Nanobody mutations at the surface of a C40 family peptidase

The target is a C40 family peptidase from Candidatus Fermentithermobacillaceae bacterium.

Target sequence: MKYEDFVGIPFRFGGRDKSGIDCLGLVCAYQRHRGFYIPDRDGLPMERDRQPDYMERAIKTLSKYCVQVEEVEPGDIILMRLPGGYTHIGVMVDESNMLHVLKNRPSGVEPVLKYGRRVVAVFRPITPLRHRNRLA

Starting nanobody: QVKLQESGGGLVQPGESLTLSCAVSVRPEKVFLGGWYRQAPGKQREMVASISADGDKMYLDSVKGRFTVSRDNTKNTVKLQMNSLKPEDTAIYYCNALADEDRRFEQYWGQGTQVTVSS

The predicted pose of the binder on its target:
């Protein structure tokens, strides 16, 4: 399966499939395609109006299943802070481009340099999946 | 501004130990991920160890079992205990913190401290 199979998926807050997906759902699905596990929930409530919590929650999750790295490689997760205080993540599909999904448009690929100063950290997955094709 | 200051580097013999310490200028709850990186001459800087605010630890495979990262929130420091040092551990060691200062979530770096293990 190639990264192109993850392009064009509509955005849906809390979404986890091809009918609608959010940024975490997309990254987690792509990592499963690559053979790596990232949990797509942390057991805490997901409410749109609780924006200040999500950066810390993202860092806690990513630091358990990834190593923080300084230089990007394909497959790396890009943690970002977007205007309005939004926590956002994408995944590198090559040396320059990331796959991600934003509110109000389908998933797609953009140069990560477009988001340069908004990048908070880069995380490299290190936790292999134990079960392929497992259904939730 | 977040400031990081390393100490504890030096010259040692193989098999000896060193403790690196990093003083961090923001409150401990604002440091989401603390850690240590190293850069040997002619090589890229690499992560050696990290510790999250919840105490979760991560290590480079080549140092696992020999190095221990810890946080002392009372003294607002991040420490690296380096045991069984080898010549290949020779590098400049940098403290790093992924922290929130005024709702700016950024990485901060120290100036580095030299560790030399004689061959």
């Amino acid at each position: 399966m190639k990264y192109e199979d993850f392009v064009g998926i509509p955005f849906r807050f809390g979404g986890r499939d091809k009918s609608g997906i959010d940024c975490l759902g997309l990254v987690c699905a792509y990592q499963r395609h690559r053979g790596f596990y990232i949990p797509d929930r942390d057991g805490l409530p997901m409410e749109r109006d609780r924006q200040p919590d999500y950066m810390e929650r993202a860092i806690k999750t990513l630091s358990k299943y990834c190593v923080q790295v300084e230089e990007v490689e394909p497959g790396d997760i890009i943690l970002m802070r977007l205007p309005g205080g939004y926590t956002h993540i994408g995944v590198m599909v090559d040396e320059s481009n990331m796959l991600h999904v934003l509110k109000n448009r389908p998933s797609g690929v953009e140069p990560v340099l477009k988001y340069g100063r908004r990048v908070v950290a880069v995380f490299r997955p290190i936790t292999p999946l134990r079960h392929r094709n497992r259904l939730a | 501004q977040v400031k990081l200051q390393e100490s504890g580097g030096g010259l040692v013999q193989p098999g000896e130990s060193l403790t690196l310490s990093c003083a961090v200028s923001v409150r401990p709850e604002k440091v989401f991920l603390g850690g240590w990186y190293r850069q040997a001459p002619g090589k890229q800087r690499e992560m050696v160890a990290s510790i999250s605010a919840d105490g979760d630890k991560m290590y480079l495979d080549s140092v696992k079992g020999r190095f221990t990262v810890s946080r002392d929130n009372t003294k607002n420091t991040v420490k690296l205990q380096m045991n069984s040092l080898k010549p290949e551990d020779t590098a400049i060691y940098y403290c790093n913190a992924l922290a929130d200062e005024d709702r700016r979530f950024e990485q901060y770096w120290g100036q580095g401290t030299q560790v030399t293990v004689s061959s």

All structures and outcomes here come from computed predictions of the interface, not from measurements.

What follows from the nanobody mutations Asp56Ala and Asn96Thr? Asp56 in CDR2 rests against target Lys64, and framework Asn96 grazes target Gln68.

Prediction: This variant is expected to be a much weaker binder, so the starting design remains the parent sequence. It cannot be placed reliably on the target. Losing an acid beside a lysine may matter, but neither mutation is tested alone.

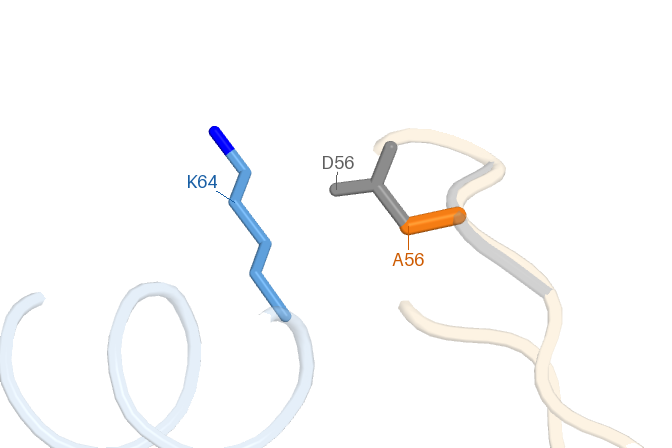
Asp56Ala beside target Lys64, with the old side chain gray, the new one orange and target residues blue. Each close-up shows one of several predicted models, with close polar atoms joined by dashes; the description keeps to bonds found in a majority of the models.

How does Leu33Asn fare in CDR1, where the leucine lies against target Ser63, Gln68 and Phe123?

Prediction: A stronger binder is expected, and it becomes the parent sequence. Asn33 hydrogen bonds to target Gln68, and nanobody Phe105 gains contact with target Glu56. An amide probably suits the polar glutamine better than a hydrocarbon does.

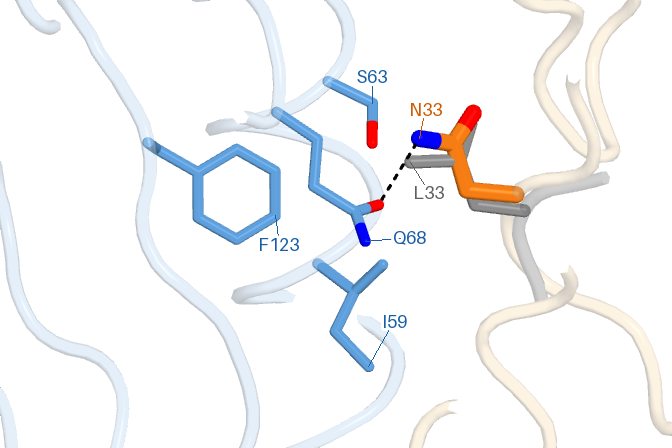
Leu33Asn among target Ile59, Ser63, Gln68 and Phe123.

Gln107 in CDR3 hydrogen bonds to target Gln68 and the backbone of target Val120. What does Gln107Asn do?

Prediction: The variant is expected to be a far weaker binder and is dropped. No dependable binding arrangement emerges. Asparagine is one carbon shorter, so its amide may fall short of those partners in this parent sequence.

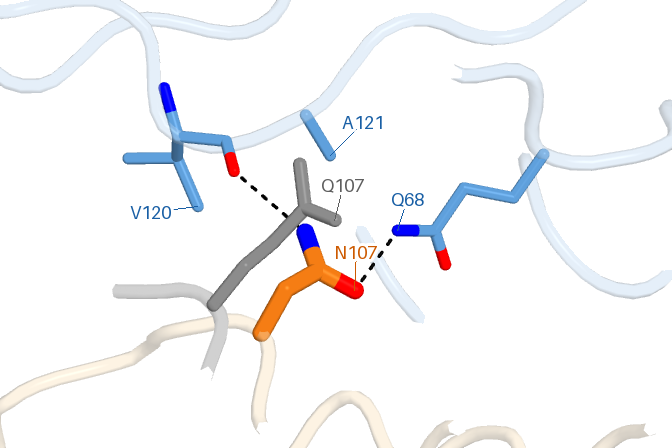
Gln107Asn near target Gln68, Val120 and Ala121.

What about Phe32Tyr with Ala53Ser? Phe32 in CDR1 touches target Glu56 and Ile59, while Ala53 in CDR2 has no consistent partner.

Prediction: Together they give an expected stronger binder, and both are kept. Tyr32 retains the ring's contacts, and Ser53 just brushes target Lys60. Hydroxyls may suit these charged surroundings, though the contacts offer no clear explanation.

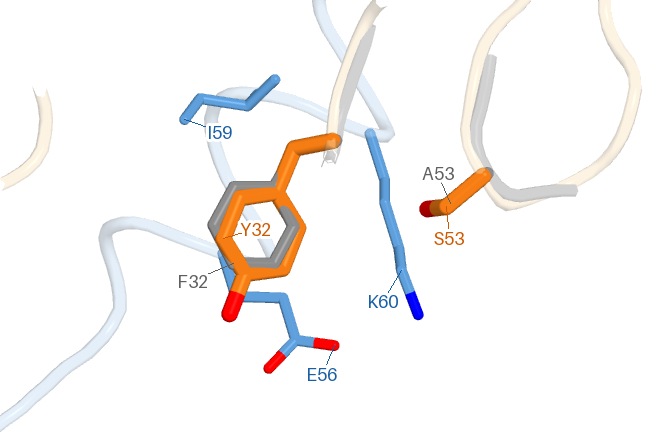
Phe32Tyr and Ala53Ser with target Glu56, Ile59 and Lys60.

Met58 in CDR2 leans on target Ile126. How does Met58Leu compare with the parent sequence?

Prediction: It is expected to be a much weaker binder, with no trustworthy placement, so methionine stays. Both residues are hydrophobic, which suggests that the site needs methionine's reach or unbranched flexibility.

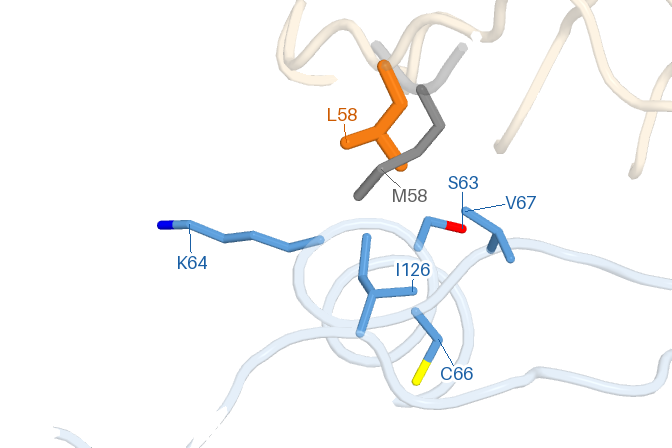
Met58Leu beside target Ser63, Lys64, Cys66, Val67 and Ile126.

What is the effect of Tyr32Pro, Ser52Asn and Arg103Phe together? Nanobody Tyr32 contacts target Glu56 and Ile59, Ser52 in CDR2 skims target Ser63, and Arg103 in CDR3 skims target Arg81.

Prediction: A far weaker binder is expected, and none of the mutations is kept. The new contacts are uncertain. Proline removes an aromatic contact and could distort CDR1, but the other changes may contribute.

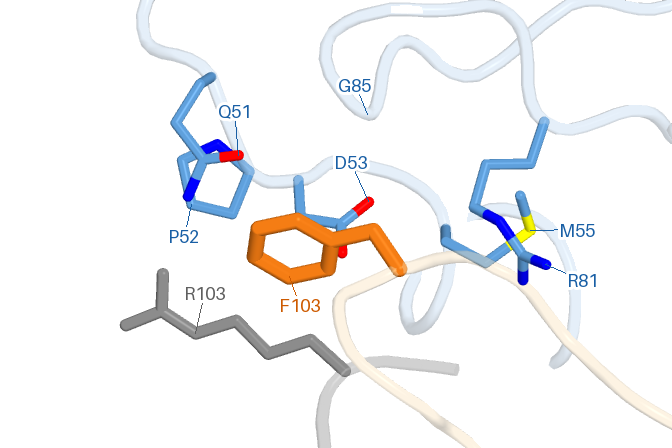
Arg103Phe near target Asp53, Met55 and Arg81.

How do Ser52Arg, Asp56Ser, Arg104Asp and Phe105Tyr fare as a set? In CDR2, Ser52 grazes target Ser63 and Asp56 meets target Lys64. In CDR3, Arg104 grazes target Arg81, while Phe105 rests on target Met55 and hydrogen bonds through its backbone to that arginine.

Prediction: This variant is expected to be a much weaker binder and is discarded. Its position on the target is unresolved. Crowding by the bulky nanobody Arg52 is one possible cause, and the loss of Asp56 is another.

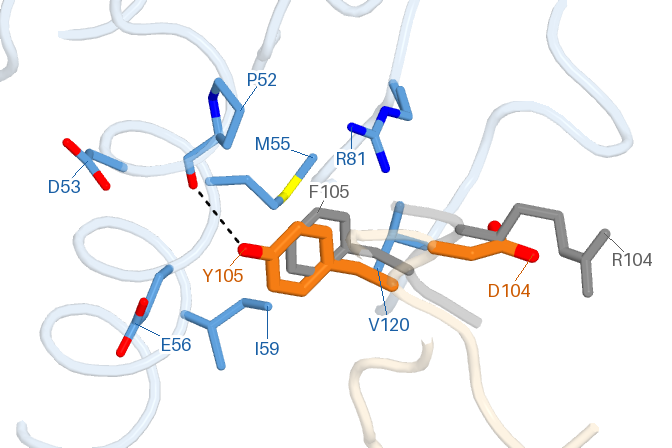
Phe105Tyr and Arg104Asp near target Met55, Glu56, Ile59 and Arg81.

Leu98 in CDR3 sits against target Ile59. What happens with Leu98Val?

Prediction: Leucine stays, because the variant is expected to be a far weaker binder. It finds no convincing fit, perhaps because the shorter valine leaves a gap beside the hydrophobic isoleucine.

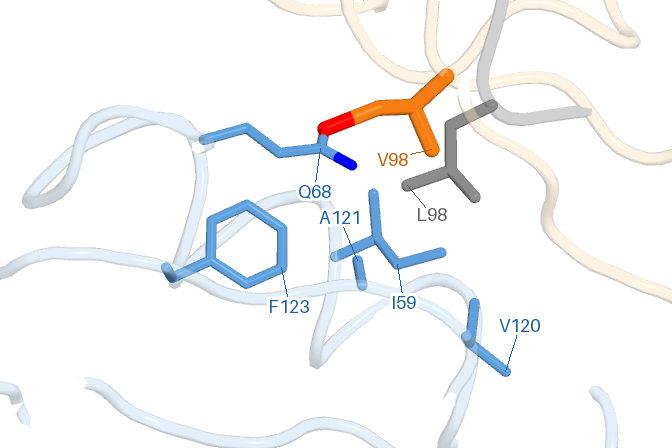
Leu98Val facing target Ile59, Gln68, Val120, Ala121 and Phe123.

What comes of Met58Val, Leu98Thr and Glu106Asp? Nanobody Met58 and Leu98 contact target Ile126 and Ile59 respectively, and Glu106 in CDR3 lightly touches target Arg81.

Prediction: The expected result is a much weaker binder, leaving the parent sequence unchanged. No reliable complex is modelled. Shortening the side chains at two hydrophobic contacts is a plausible cause, in line with the single mutations at 58 and 98.

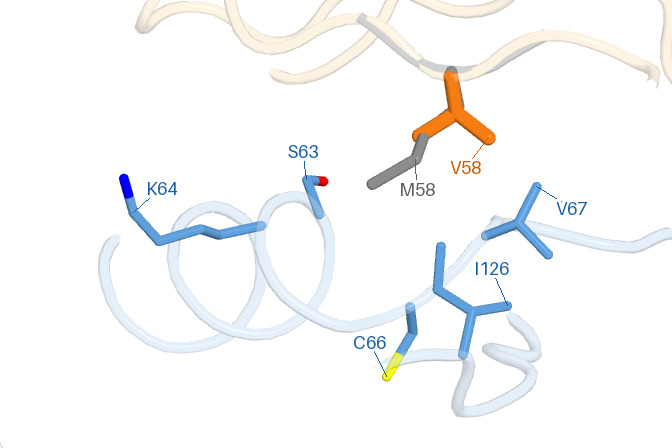
Met58Val near target Ser63, Lys64, Cys66, Val67 and Ile126.

How does Ser53Asn with Leu98Phe compare? Nanobody Ser53 brushes target Lys60, and nanobody Leu98 touches target Ile59.

Prediction: This pair is expected to make a far weaker binder and is set aside. Its contacts cannot be read with confidence. Either larger side chain might fit poorly in the current arrangement.

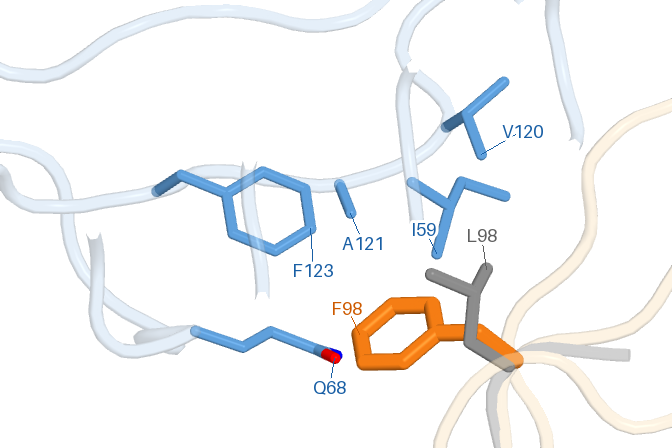
Leu98Phe beside target Ile59, Gln68, Val120, Ala121 and Phe123.

What results from Lys30Asp, Ser52Asn, Leu98Phe and Gln107Asn? On the nanobody, Lys30 in CDR1 has no lasting contact, Ser52 grazes target Ser63, Leu98 meets target Ile59, and Gln107 hydrogen bonds to target Gln68 and the target's Val120 backbone.

Prediction: The variant is expected to be a stronger binder and becomes the parent sequence. The nanobody shifts on the target. Its Asn52 hydrogen bonds to the target backbone at Ser63, Lys64 and Cys66, and its Phe98 spans target Ile59, Gln68 and Ala121. Its Asn107 only skims target Gln68, and its Asp30 has no stable partner.

Elsewhere, nanobody Asn33 moves its hydrogen bond to the backbone of target Gln68, and framework Tyr37 meets target Glu70. Nanobody Tyr32 and Asp54 lose contact with target Glu56 and Lys60 respectively. Ser52Asn, Leu98Phe and Gln107Asn each appear in earlier variants predicted to bind far more weakly, so their value probably depends on the combination and the shifted fit.

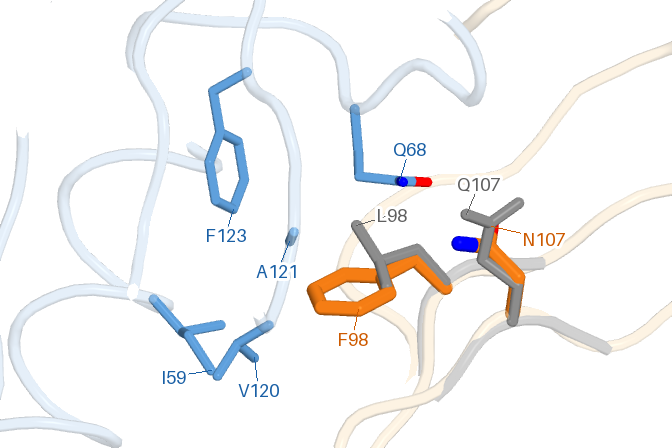
Leu98Phe and Gln107Asn with target Ile59, Gln68, Val120, Ala121 and Phe123.

What do Ser53Lys, Lys57Ser, Phe98Tyr and Phe105His do? In CDR2, Ser53 hydrogen bonds to the backbone of target Ser63, and Lys57 grazes target Ile126. In CDR3, Phe98 covers target Ile59, Gln68 and Ala121, and Phe105 covers target Met55, Glu56 and Ile59.

Prediction: A much weaker binder is expected, so none is carried forward. The variant has no well-defined placement. More polar rings may suit the patch around target Ile59 poorly, and lysine at 53 may crowd the target backbone.

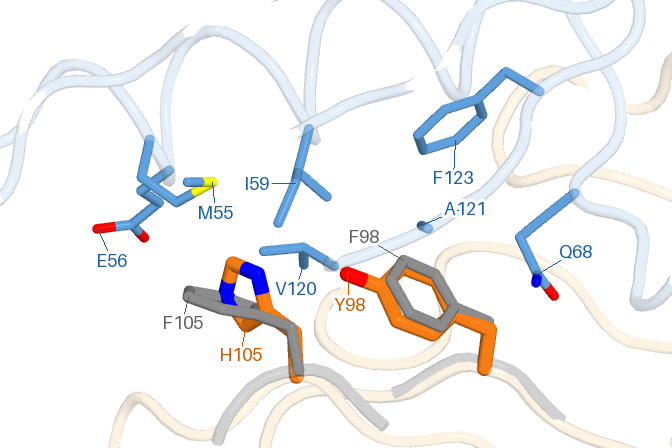
Phe98Tyr and Phe105His near target Met55, Glu56, Ile59, Gln68 and Ala121.

In CDR3, Asp100 lies near the similarly charged target Glu56, and Glu101 has no regular partner. How does Asp100Tyr with Glu101Arg fare?

Prediction: It is expected to be a far weaker binder, and the parent sequence stands. The binding geometry is uncertain. Removing a likely repulsion ought to help, so the contacts do not explain this outcome.

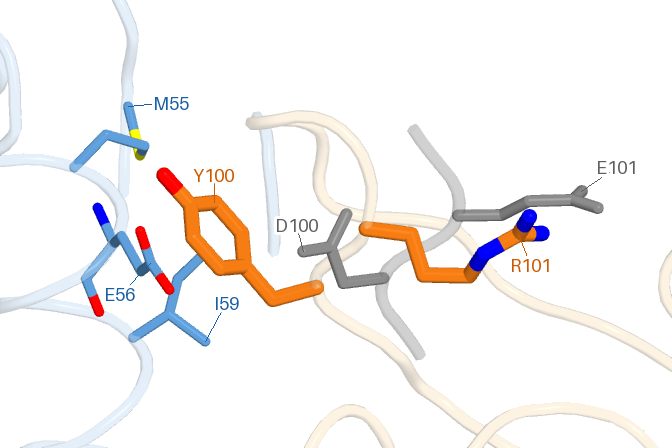
Asp100Tyr and Glu101Arg with target Met55, Glu56 and Ile59.

What about Asp54Val, Asp100Tyr and Arg104Glu? Asp54 in CDR2 now touches target Lys64. In CDR3, Asp100 is near target Glu56, and Arg104 has no persistent contact.

Prediction: All three are kept, as this variant is expected to be a stronger binder. Nanobody Val54 still touches target Lys64, while Tyr100 and Glu104 have no settled partners. Nanobody Asn107 gains contact with target Glu70, and nanobody Phe105 loses target Met55. Relief of charge repulsion may help, as may valine against the lysine's hydrocarbon stem. The result also casts suspicion on Glu101Arg in the previous variant.

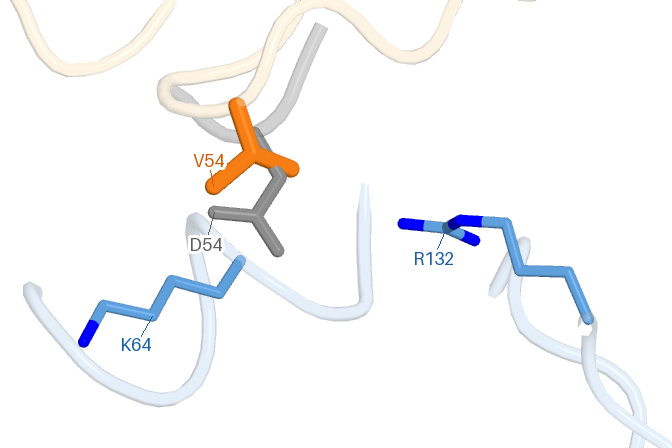
Asp54Val near target Lys64 and Arg132.

Nanobody Asp56 now rests against target Ile126. What does Asp56Val do?

Prediction: The variant is expected to be a much weaker binder, with no credible placement, so aspartate stays. A hydrophobic neighbor would seem to suit valine. Since variants with alanine or serine here also fare poorly, aspartate may support the shape of CDR2 or supply a useful charge.

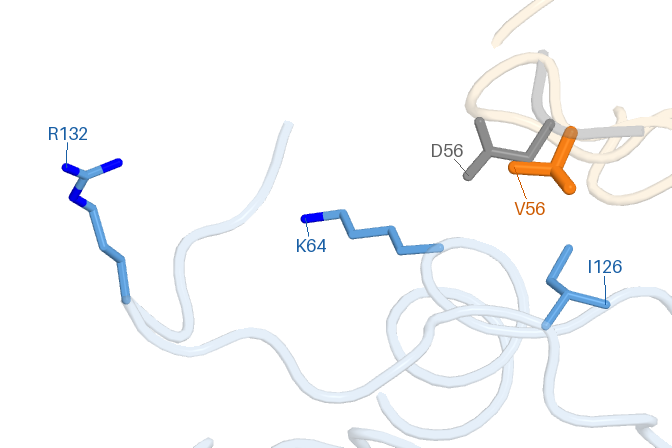
Asp56Val with target Lys64, Ile126 and Arg132.

The best design carries Lys30Asp, Phe32Tyr, Leu33Asn, Ser52Asn, Ala53Ser, Asp54Val, Leu98Phe, Asp100Tyr, Arg104Glu and Gln107Asn. It is expected to be a far stronger binder than the starting nanobody, and its interface is modelled with confidence.

Final sequence: QVKLQESGGGLVQPGESLTLSCAVSVRPEDVYNGGWYRQAPGKQREMVASINSVGDKMYLDSVKGRFTVSRDNTKNTVKLQMNSLKPEDTAIYYCNAFAYEDREFENYWGQGTQVTVSS

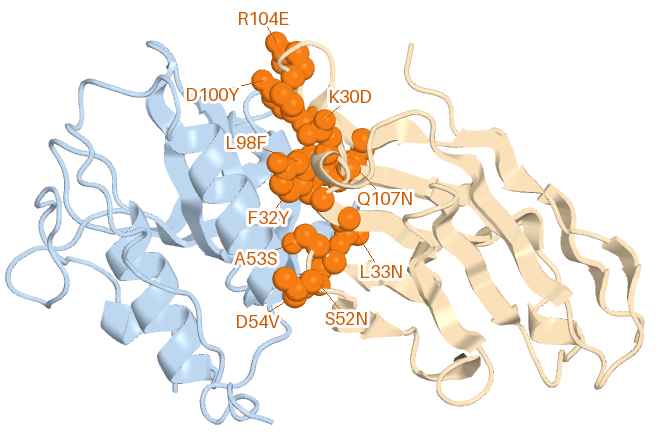
The final complex, with the target pale blue, the nanobody pale orange and side chains that differ from the start as orange spheres.

Against this target, the predictions favor compact polar side chains that hydrogen bond to exposed backbone. Nanobody Asn52 reaches target Ser63 and Cys66, nanobody Ser53 also reaches target Ser63, and nanobody Asn33 reaches target Gln68. The nanobody's Tyr37, Asn107 and Trp109 gather around target Glu70, and its Tyr32 lies against target Lys60 and Ser63.

They also favor hydrophobic side chains with enough reach: the nanobody's Met58 against target Val67, Arg124 and Ile126, and its Phe98 and Phe105 around target Ile59. They disfavor branched replacements at nanobody position 58, small residues at 98 and the loss of Asp56. Less certainly, because the mutations come in groups, they disfavor proline at 32, arginine at 101 and more polar rings at 98 and 105. Asparagine at 107 is disfavored alone in the earlier fit, yet accepted in the combination that shifts the nanobody.